# Reshaping a minibinder against a bacterial polyketide cyclase family protein

The target was a bacterial protein of the polyketide cyclase / dehydrase and lipid transport family, possibly a single domain of it.

Target sequence: MSKQLSAHVGIAATPERVWEVLTDLAAYPEWNPFIVRAEGAVGPGRRLTLTMQPVGGRAMTMRPRLIEVDAGRVLRWRGRLVMPGLMDAEHTFALQPQAGGTRLVQSETFRGILVPFVAASLDRSTLPAFAAMNEALKRRAEEPARTGAVAAGGTGSGTP

Starting minibinder: KLSRKKRKAFRKFKKAVGKLVRADMRRISREGYSDDEREELFSERIQFFQFIVDEYRKRLEAQ

Computed backbone of the complex, before any changes:
């Protein structure tokens, strides 16, 4: 039993700049409406501590393990929500060079016997949170060098 | 507000998932985790239990 969510956005910035924003975990509270706090070292096999806020849902703190860190291309982590087979999740950020910048794809695959019981909630609460994060990441990555500009981050005018 | 049938289904689901979560917590207690690691793993199970039960309740309410 599996479910995949996927959301994408075009960003007018290089993959290297997008990667810089994506991996600056300490800055997440400044801009990220979905992963409102992130801690840990970015490297393969490292465990992160993430606080995730679905749209209209309960915030959850998770401690996934990074399984792929390919600078400027892929950031992927995996978490097990209970024992094996009940509900596992693999979260991926893929950066693809394109004309005018970067295409960011944020996706997650959920597997396990409990997936059918939450599938509608994932579509309703989690998928919109991916989209909101993608737009916020786009805005931050596209900011000019900070020469007096107010920091964008999670205080952006369009935040729900 | 849930009907009588839906409340019965909810309680049955909550009991079944609760049994699985408690079994997993017992397994964690038998493994050689440090006290700090064990507390984190328990917290994750409790958060998950609340999450899945709440989402099932929402699913039943939306029918």
């Amino acid at each position: 039993m599996s479910k995949q969510l996927s959301a994408h956005v075009g960003i007018a910035a290089t993959p290297e700049r997008v990667w810089e924003v994506l991996t600056d975990l300490a800055a997440y509270p400044e801009w990220n409406p979905f992963i409102v706090r992130a801690e840990g070292a970015v490297g393969p096999g490292r465990r992160l501590t993430l606080t995730m806020q679905p749209v209209g849902g309960r915030a959850m703190t998770m401690r996934p393990r990074l399984i792929e860190v390919d600078a400027g291309r892929v950031l992927r982590w995996r978490g097990r929500l209970v024992m094996p087979g009940l509900m596992d999740a693999e979260h991926t950020f893929a950066l693809q060079p394109q004309a005018g910048g970067t295409r960011l794809v944020q996706s997650e695959t959920f597997r396990g016997i409990l997936v059918p019981f939450v599938a509608a909630s994932l579509d309703r609460s989690t998928l919109p949170a991916f989209a909101a994060m993608n737009e916020a990441l786009k805005r931050r990555a596209e900011e000019p060098a900070r020469t007096g500009a107010v920091a964008a981050g999670g205080t952006g005018s369009g935040t729900p | 507000k849930l009907s009588r049938k839906k409340r019965k289904a909810f309680r049955k689901f909550k009991k079944a998932v609760g049994k699985l979560v408690r079994a997993d917590m017992r397994r964690i207690s038998r493994e050689g985790y440090s006290d700090d690691e064990r507390e984190e793993l328990f917290s994750e199970r409790i958060q998950f239990f609340q999450f899945i039960v709440d989402e099932y309740r929402k699913r039943l309410e939306a029918q």

Nothing was measured at the bench; every structure and every effect on binding was computed.

## Helix contacts with target Ser121 and the Leu81–Pro84 loop

The first mutant changed binder glutamine 50 to tryptophan and glutamate 55 to tyrosine, and its predicted affinity declined. Gln50 had only grazed target Arg58, whereas Glu55 had rested against target Val118 and hydrogen-bonded to Ser121. Losing that bond may have mattered, but the mutant could not be placed reliably, so the starting sequence remained the working design.

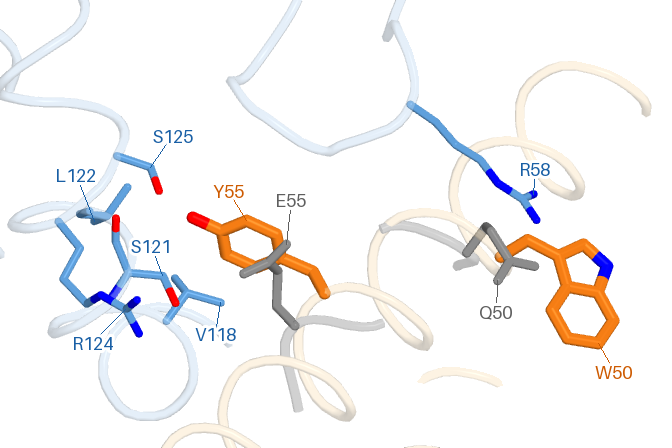
Glutamine 50 to tryptophan and glutamate 55 to tyrosine near target Arg58, Val118 and Ser121, with old side chains gray, new ones orange and target residues blue. Here and below, any dashes link polar atoms that lie close in one sampled model; some don't hold up in repeat predictions, and the text doesn't count them.

Following phenylalanine 13 to arginine and aspartate 24 to serine, the complex showed impaired binding in the prediction. Phe13 had leaned on target Phe117, and Asp24 on target Val82. Trading an aromatic contact for a charge was plausibly costly, though again no dependable pose emerged. Neither change was kept.

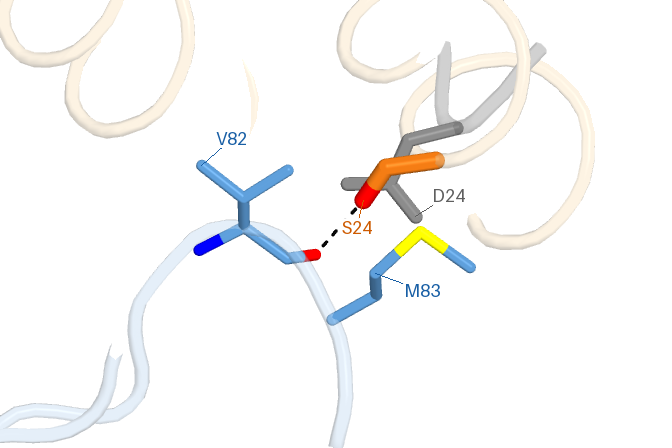
Aspartate 24 to serine beside target Val82 and Met83.

Lysine 19 to arginine, arginine 27 to tryptophan and arginine 45 to histidine made for a far better predicted binder, which became the working design. Position 19 stayed out of contact. Arg27 had lacked a stable partner, but Trp27 lay against target Met83 and Pro84, nonpolar residues suited to a broad ring. Where Arg45 had brushed target Val82, His45 packed against it and hydrogen-bonded to the Leu81 backbone.

The binder also shifted. Asp24 bonded to the backbone of target Met83, and Phe49 reached target Val82 and Leu86, while contacts with target Met60, Thr61 and Leu114 were lost. A closer fit around the loop probably explained the gain, although no single change could be credited.

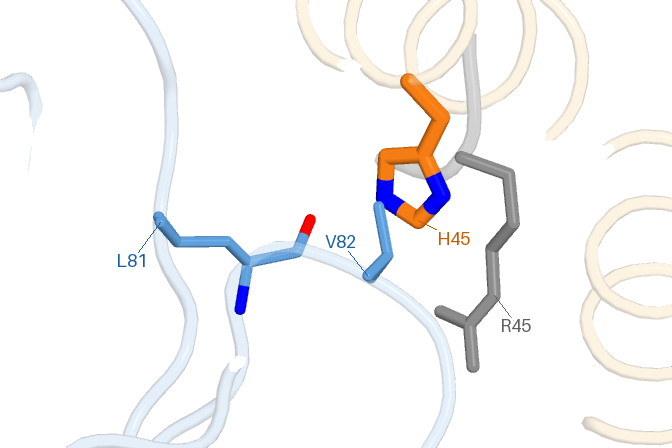
Arginine 45 to histidine beside target Leu81 and Val82.

When aspartate 24 to serine and histidine 45 to tyrosine were introduced, the computed verdict was a large impairment. Ser24 touched target Val82 and Tyr45 covered target Leu81 and Val82, but the hydrogen bonds to the loop backbone were gone. Binder Phe48 and Phe49 lost loop contacts too. Packing apparently could not replace those directional bonds, and the pair was dropped.

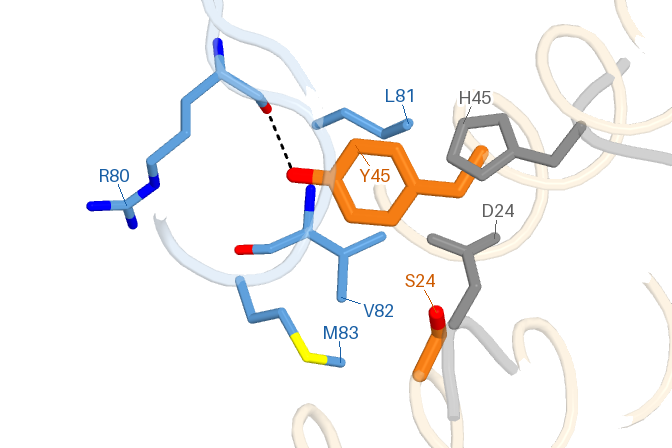
Aspartate 24 to serine and histidine 45 to tyrosine along target Arg80 to Met83.

Histidine 45 to glutamine, phenylalanine 51 to leucine and glutamate 55 to glutamine were worth a look, because together they impaired predicted binding. Gln45 preserved the bond to target Leu81, Leu51 stayed on target Val118, and Gln55 settled against target Phe117, which Glu55 had only skimmed. Binder Asp24 lost its packing against target Met83, but the contacts did not clearly explain the decline. The working design stood.

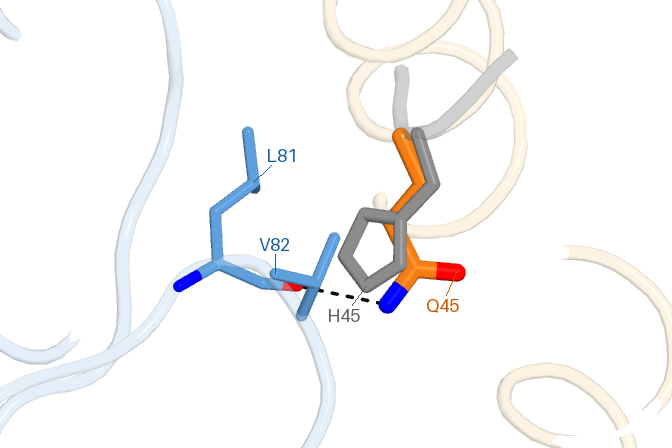
Histidine 45 to glutamine beside target Leu81 and Val82.

## Between target Arg63 and Phe117

For the mutant with leucine 41 to arginine and isoleucine 52 to valine, modelled affinity improved, and both changes were carried forward. Leu41 had scarcely reached target Arg63; Arg41 packed against it despite their like charges. The smaller Val52 kept target Leu114 but gave up Phe117, while binder Glu55 came to rest on target Ser121. Nearby binder glutamates may have offset the repulsion, but the source of the gain was unclear.

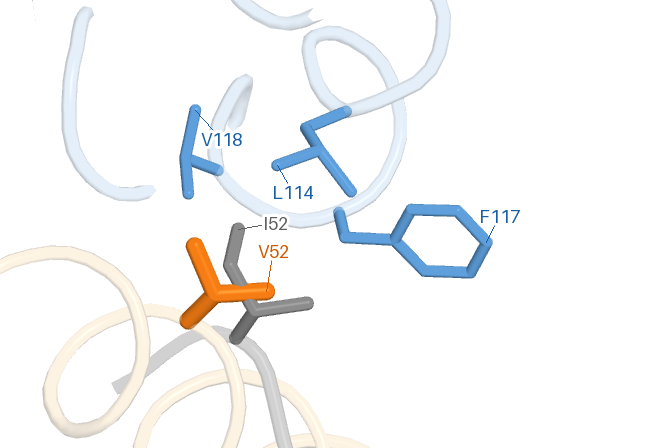
Isoleucine 52 to valine near target Leu114, Phe117 and Val118.

After glutamine 47 to isoleucine and tyrosine 56 to phenylalanine, the complex showed essentially unchanged predicted binding. Ile47 made fuller contact with target Arg58 than Gln47 had, and either ring at position 56 sat on target Phe117, suggesting that the hydroxyl was dispensable. The mutant was not adopted.

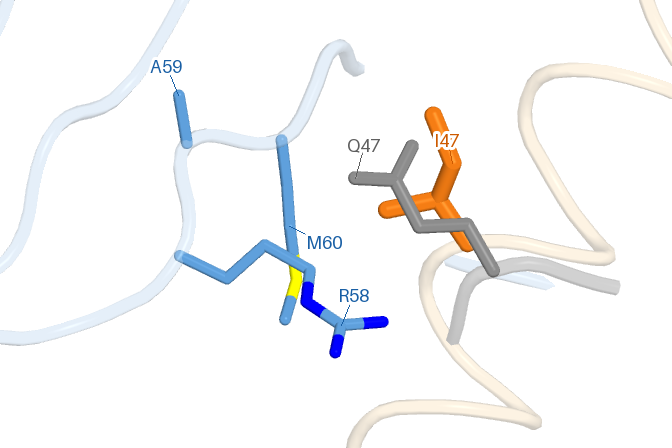
Glutamine 47 to isoleucine near target Arg58, Ala59 and Met60.

Glutamate 40 to tyrosine, glutamate 44 to aspartate and arginine 59 to aspartate made for a far worse binder in the calculation. Tyr40 added packing against target Thr61 and Arg63, but Asp44 lost the salt bridge that Glu44 had made to Arg63, presumably because it was a carbon shorter. Asp59 gave up Arg59's hydrogen bonds to the backbone of target Pro116 and Phe117. Either loss could have been responsible, and all three changes were discarded.

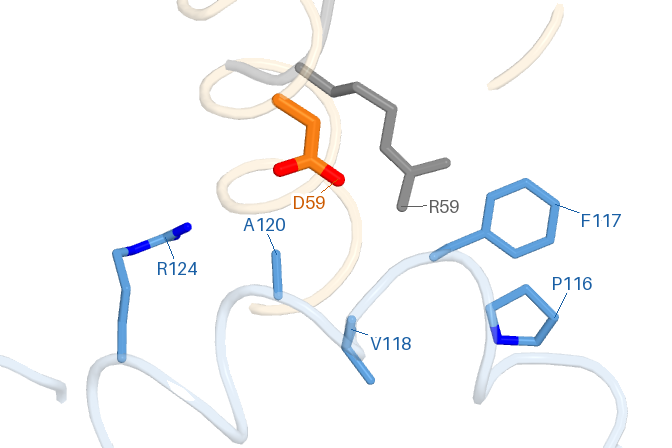
Arginine 59 to aspartate near target Pro116, Phe117 and Arg124.

With alanine 16 to tryptophan, phenylalanine 51 to histidine and tyrosine 56 to phenylalanine, the predicted verdict was improvement, and this became the working design. Ala16 had made no lasting contact, whereas Trp16 spread across target Ile113, Leu114 and Phe117. His51 exchanged packing against target Val118 and Ser121 for a hydrogen bond to that serine. Phe56 stayed on target Phe117, and binder Gln47 gained a bond to the backbone of target Ala59. Added hydrophobic cover and polar pairing were both plausible contributors.

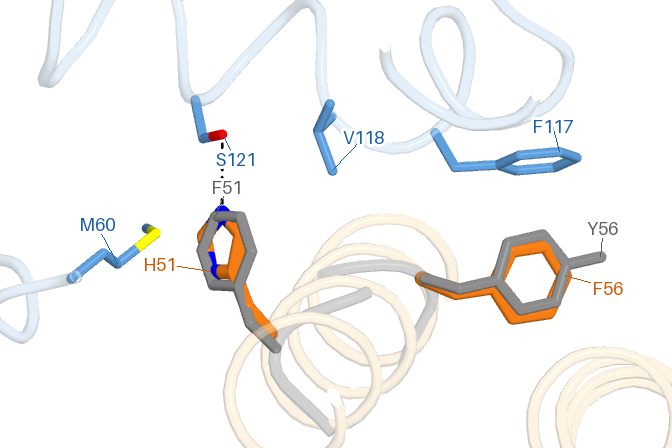
Phenylalanine 51 to histidine and tyrosine 56 to phenylalanine near target Phe117, Val118 and Ser121.

## The binder's outer surface and the face of its second helix

Lysine 15 to arginine and tyrosine 33 to leucine merited a look, because they hardly moved predicted binding. Neither position engaged the target steadily before or after, which probably explained it, although binder Leu20 gained contact with target Leu86. Neither change was retained.

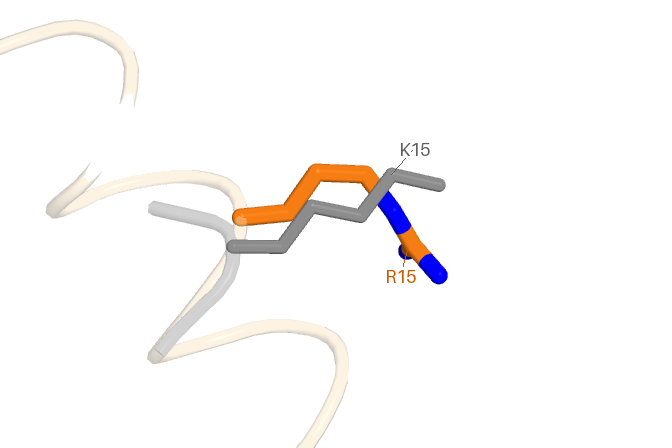
Lysine 15 to arginine, with no target residue near enough to be drawn.

For the mutant with glutamate 44 to phenylalanine, histidine 51 to tyrosine and arginine 59 to valine, computed affinity declined sharply. Tyr51 kept the bond to target Ser121 and added packing, and Phe44 found target Met60 and Leu81. However, Glu44's salt bridge to target Arg63 disappeared, and Val59 no longer reached target Pro116 or Phe117. The extra nonpolar contact seemingly could not compensate, and the mutant was set aside.

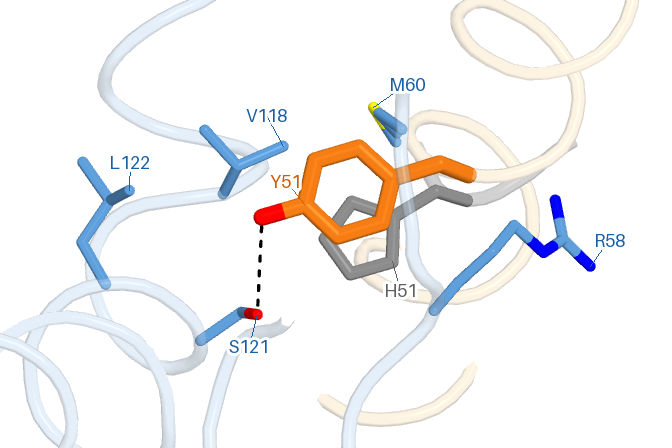
Histidine 51 to tyrosine near target Met60, Val118 and Ser121.

Following serine 3 to threonine, valine 17 to isoleucine and isoleucine 46 to leucine, modelled binding was much the same. These were conservative changes at positions without persistent contacts, and only Ile17 came within grazing distance of target Leu114. The working design stayed as it was.

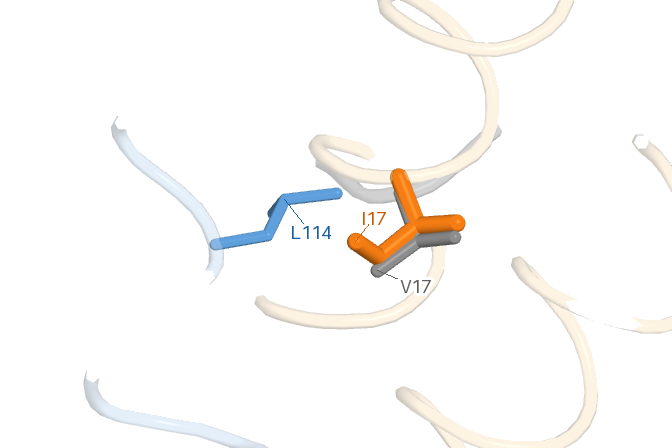
Valine 17 to isoleucine beside target Leu114.

## The hydrophobic patch at target Leu114 and its charged flanks

Valine 52 to tyrosine and phenylalanine 56 to tyrosine made for a much poorer predicted binder and were not kept. Position 52 moved from target Leu114 to Val118, and position 56 lost target Phe117. Binder Glu40, Gln47 and Phe49 also lost interactions. Since Tyr56 had packed against Phe117 in earlier designs, bulk at position 52 was the likelier cause.

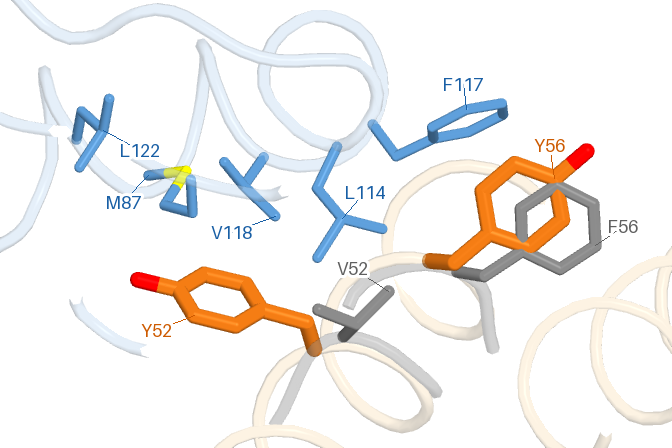
Valine 52 to tyrosine and phenylalanine 56 to tyrosine near target Leu114, Phe117 and Val118.

When leucine 20 to phenylalanine, phenylalanine 49 to valine and arginine 59 to lysine were introduced, the expected result was severely impaired binding. Phe20 firmed up a marginal contact with target Leu86, but Val49 reached none of the ring's former partners, target Val82, Leu86 and Leu114. Lys59 kept the positive charge yet lost the bond to target Pro116, suggesting that this contact depended on arginine's reach and geometry. These changes were dropped.

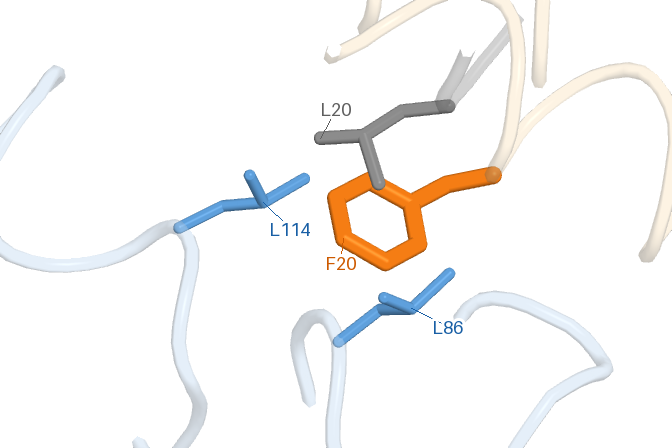
Leucine 20 to phenylalanine near target Leu86 and Leu114.

Leucine 20 to glutamate, arginine 41 to methionine and glutamate 44 to arginine deserved attention, because they greatly weakened predicted binding. No trustworthy pose resulted, leaving only the old contacts to reason from. Glu20 would have put a charge near the target's hydrophobic Met83, Leu86 and Leu114. Met41 removed a like charge beside target Arg63, but Arg44 would have turned a salt bridge with that residue into repulsion. The working design stood.

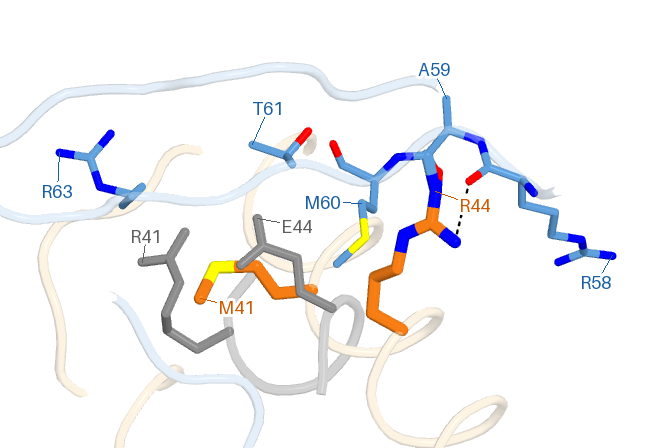
Glutamate 44 to arginine and arginine 41 to methionine near target Met60, Thr61 and Arg63.

For serine 29 to glutamate with lysine 58 to leucine, predicted affinity held about steady. Position 29 remained out of contact. Leu58 removed a positive charge near target Arg124, while binder Gln47 lost its bond to target Ala59. The effects may have been small or may have cancelled, and neither change was adopted.

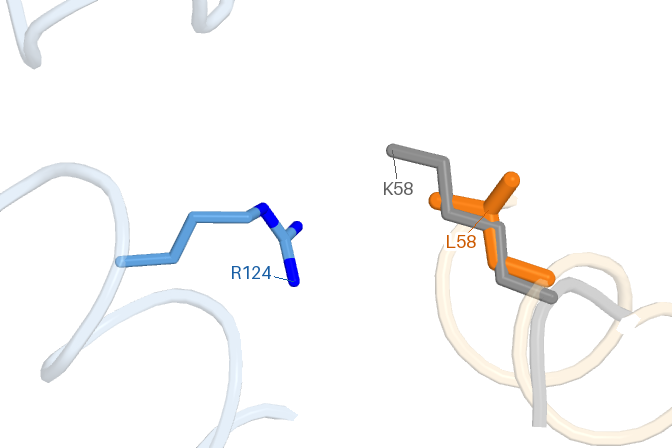
Lysine 58 to leucine beside target Arg124.

## The interface as a whole

The best design carried Trp16, Arg19, Trp27, Arg41, His45, His51, Val52 and Phe56. It was predicted to bind far better than the starting minibinder, with a confidently modelled interface.

Final sequence: KLSRKKRKAFRKFKKWVGRLVRADMRWISREGYSDDEREERFSEHIQFFQHVVDEFRKRLEAQ

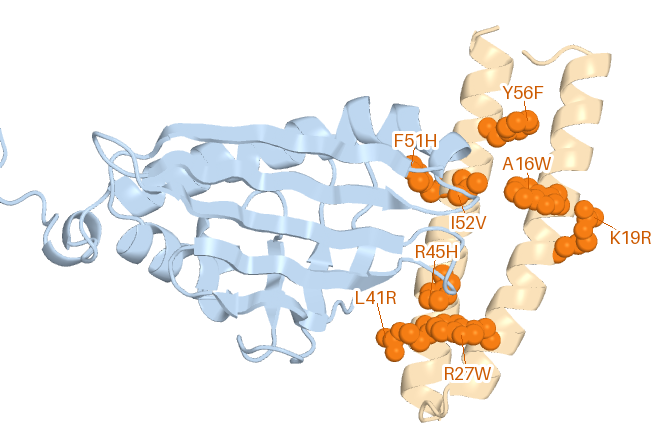
The final complex, with the target pale blue, the binder pale orange and side chains that differ from the start as orange spheres.

The predictions favored aromatic cover over two hydrophobic regions of the target. Binder Trp27, Phe48 and Phe49 enclosed the target loop from Leu81 to Met87, while Phe13, Trp16 and Phe56 gathered around target Phe117. A compact aliphatic residue at position 52 suited target Leu114.

They also favored polar side chains that reached particular partners: Asp24 and His45 for the target loop backbone, Glu44 for target Arg63, His51 for target Ser121, and Arg59 for the backbone of target Pro116. Because the changes came in groups, these individual roles remained inferences.

Mutants fared worse in the predictions when they replaced Asp24, Glu44, His45 or Arg59, even conservatively, or when they shrank Phe49, put tyrosine at position 52, or brought charge to positions 13 or 20. Changes away from the contact surface made little computed difference.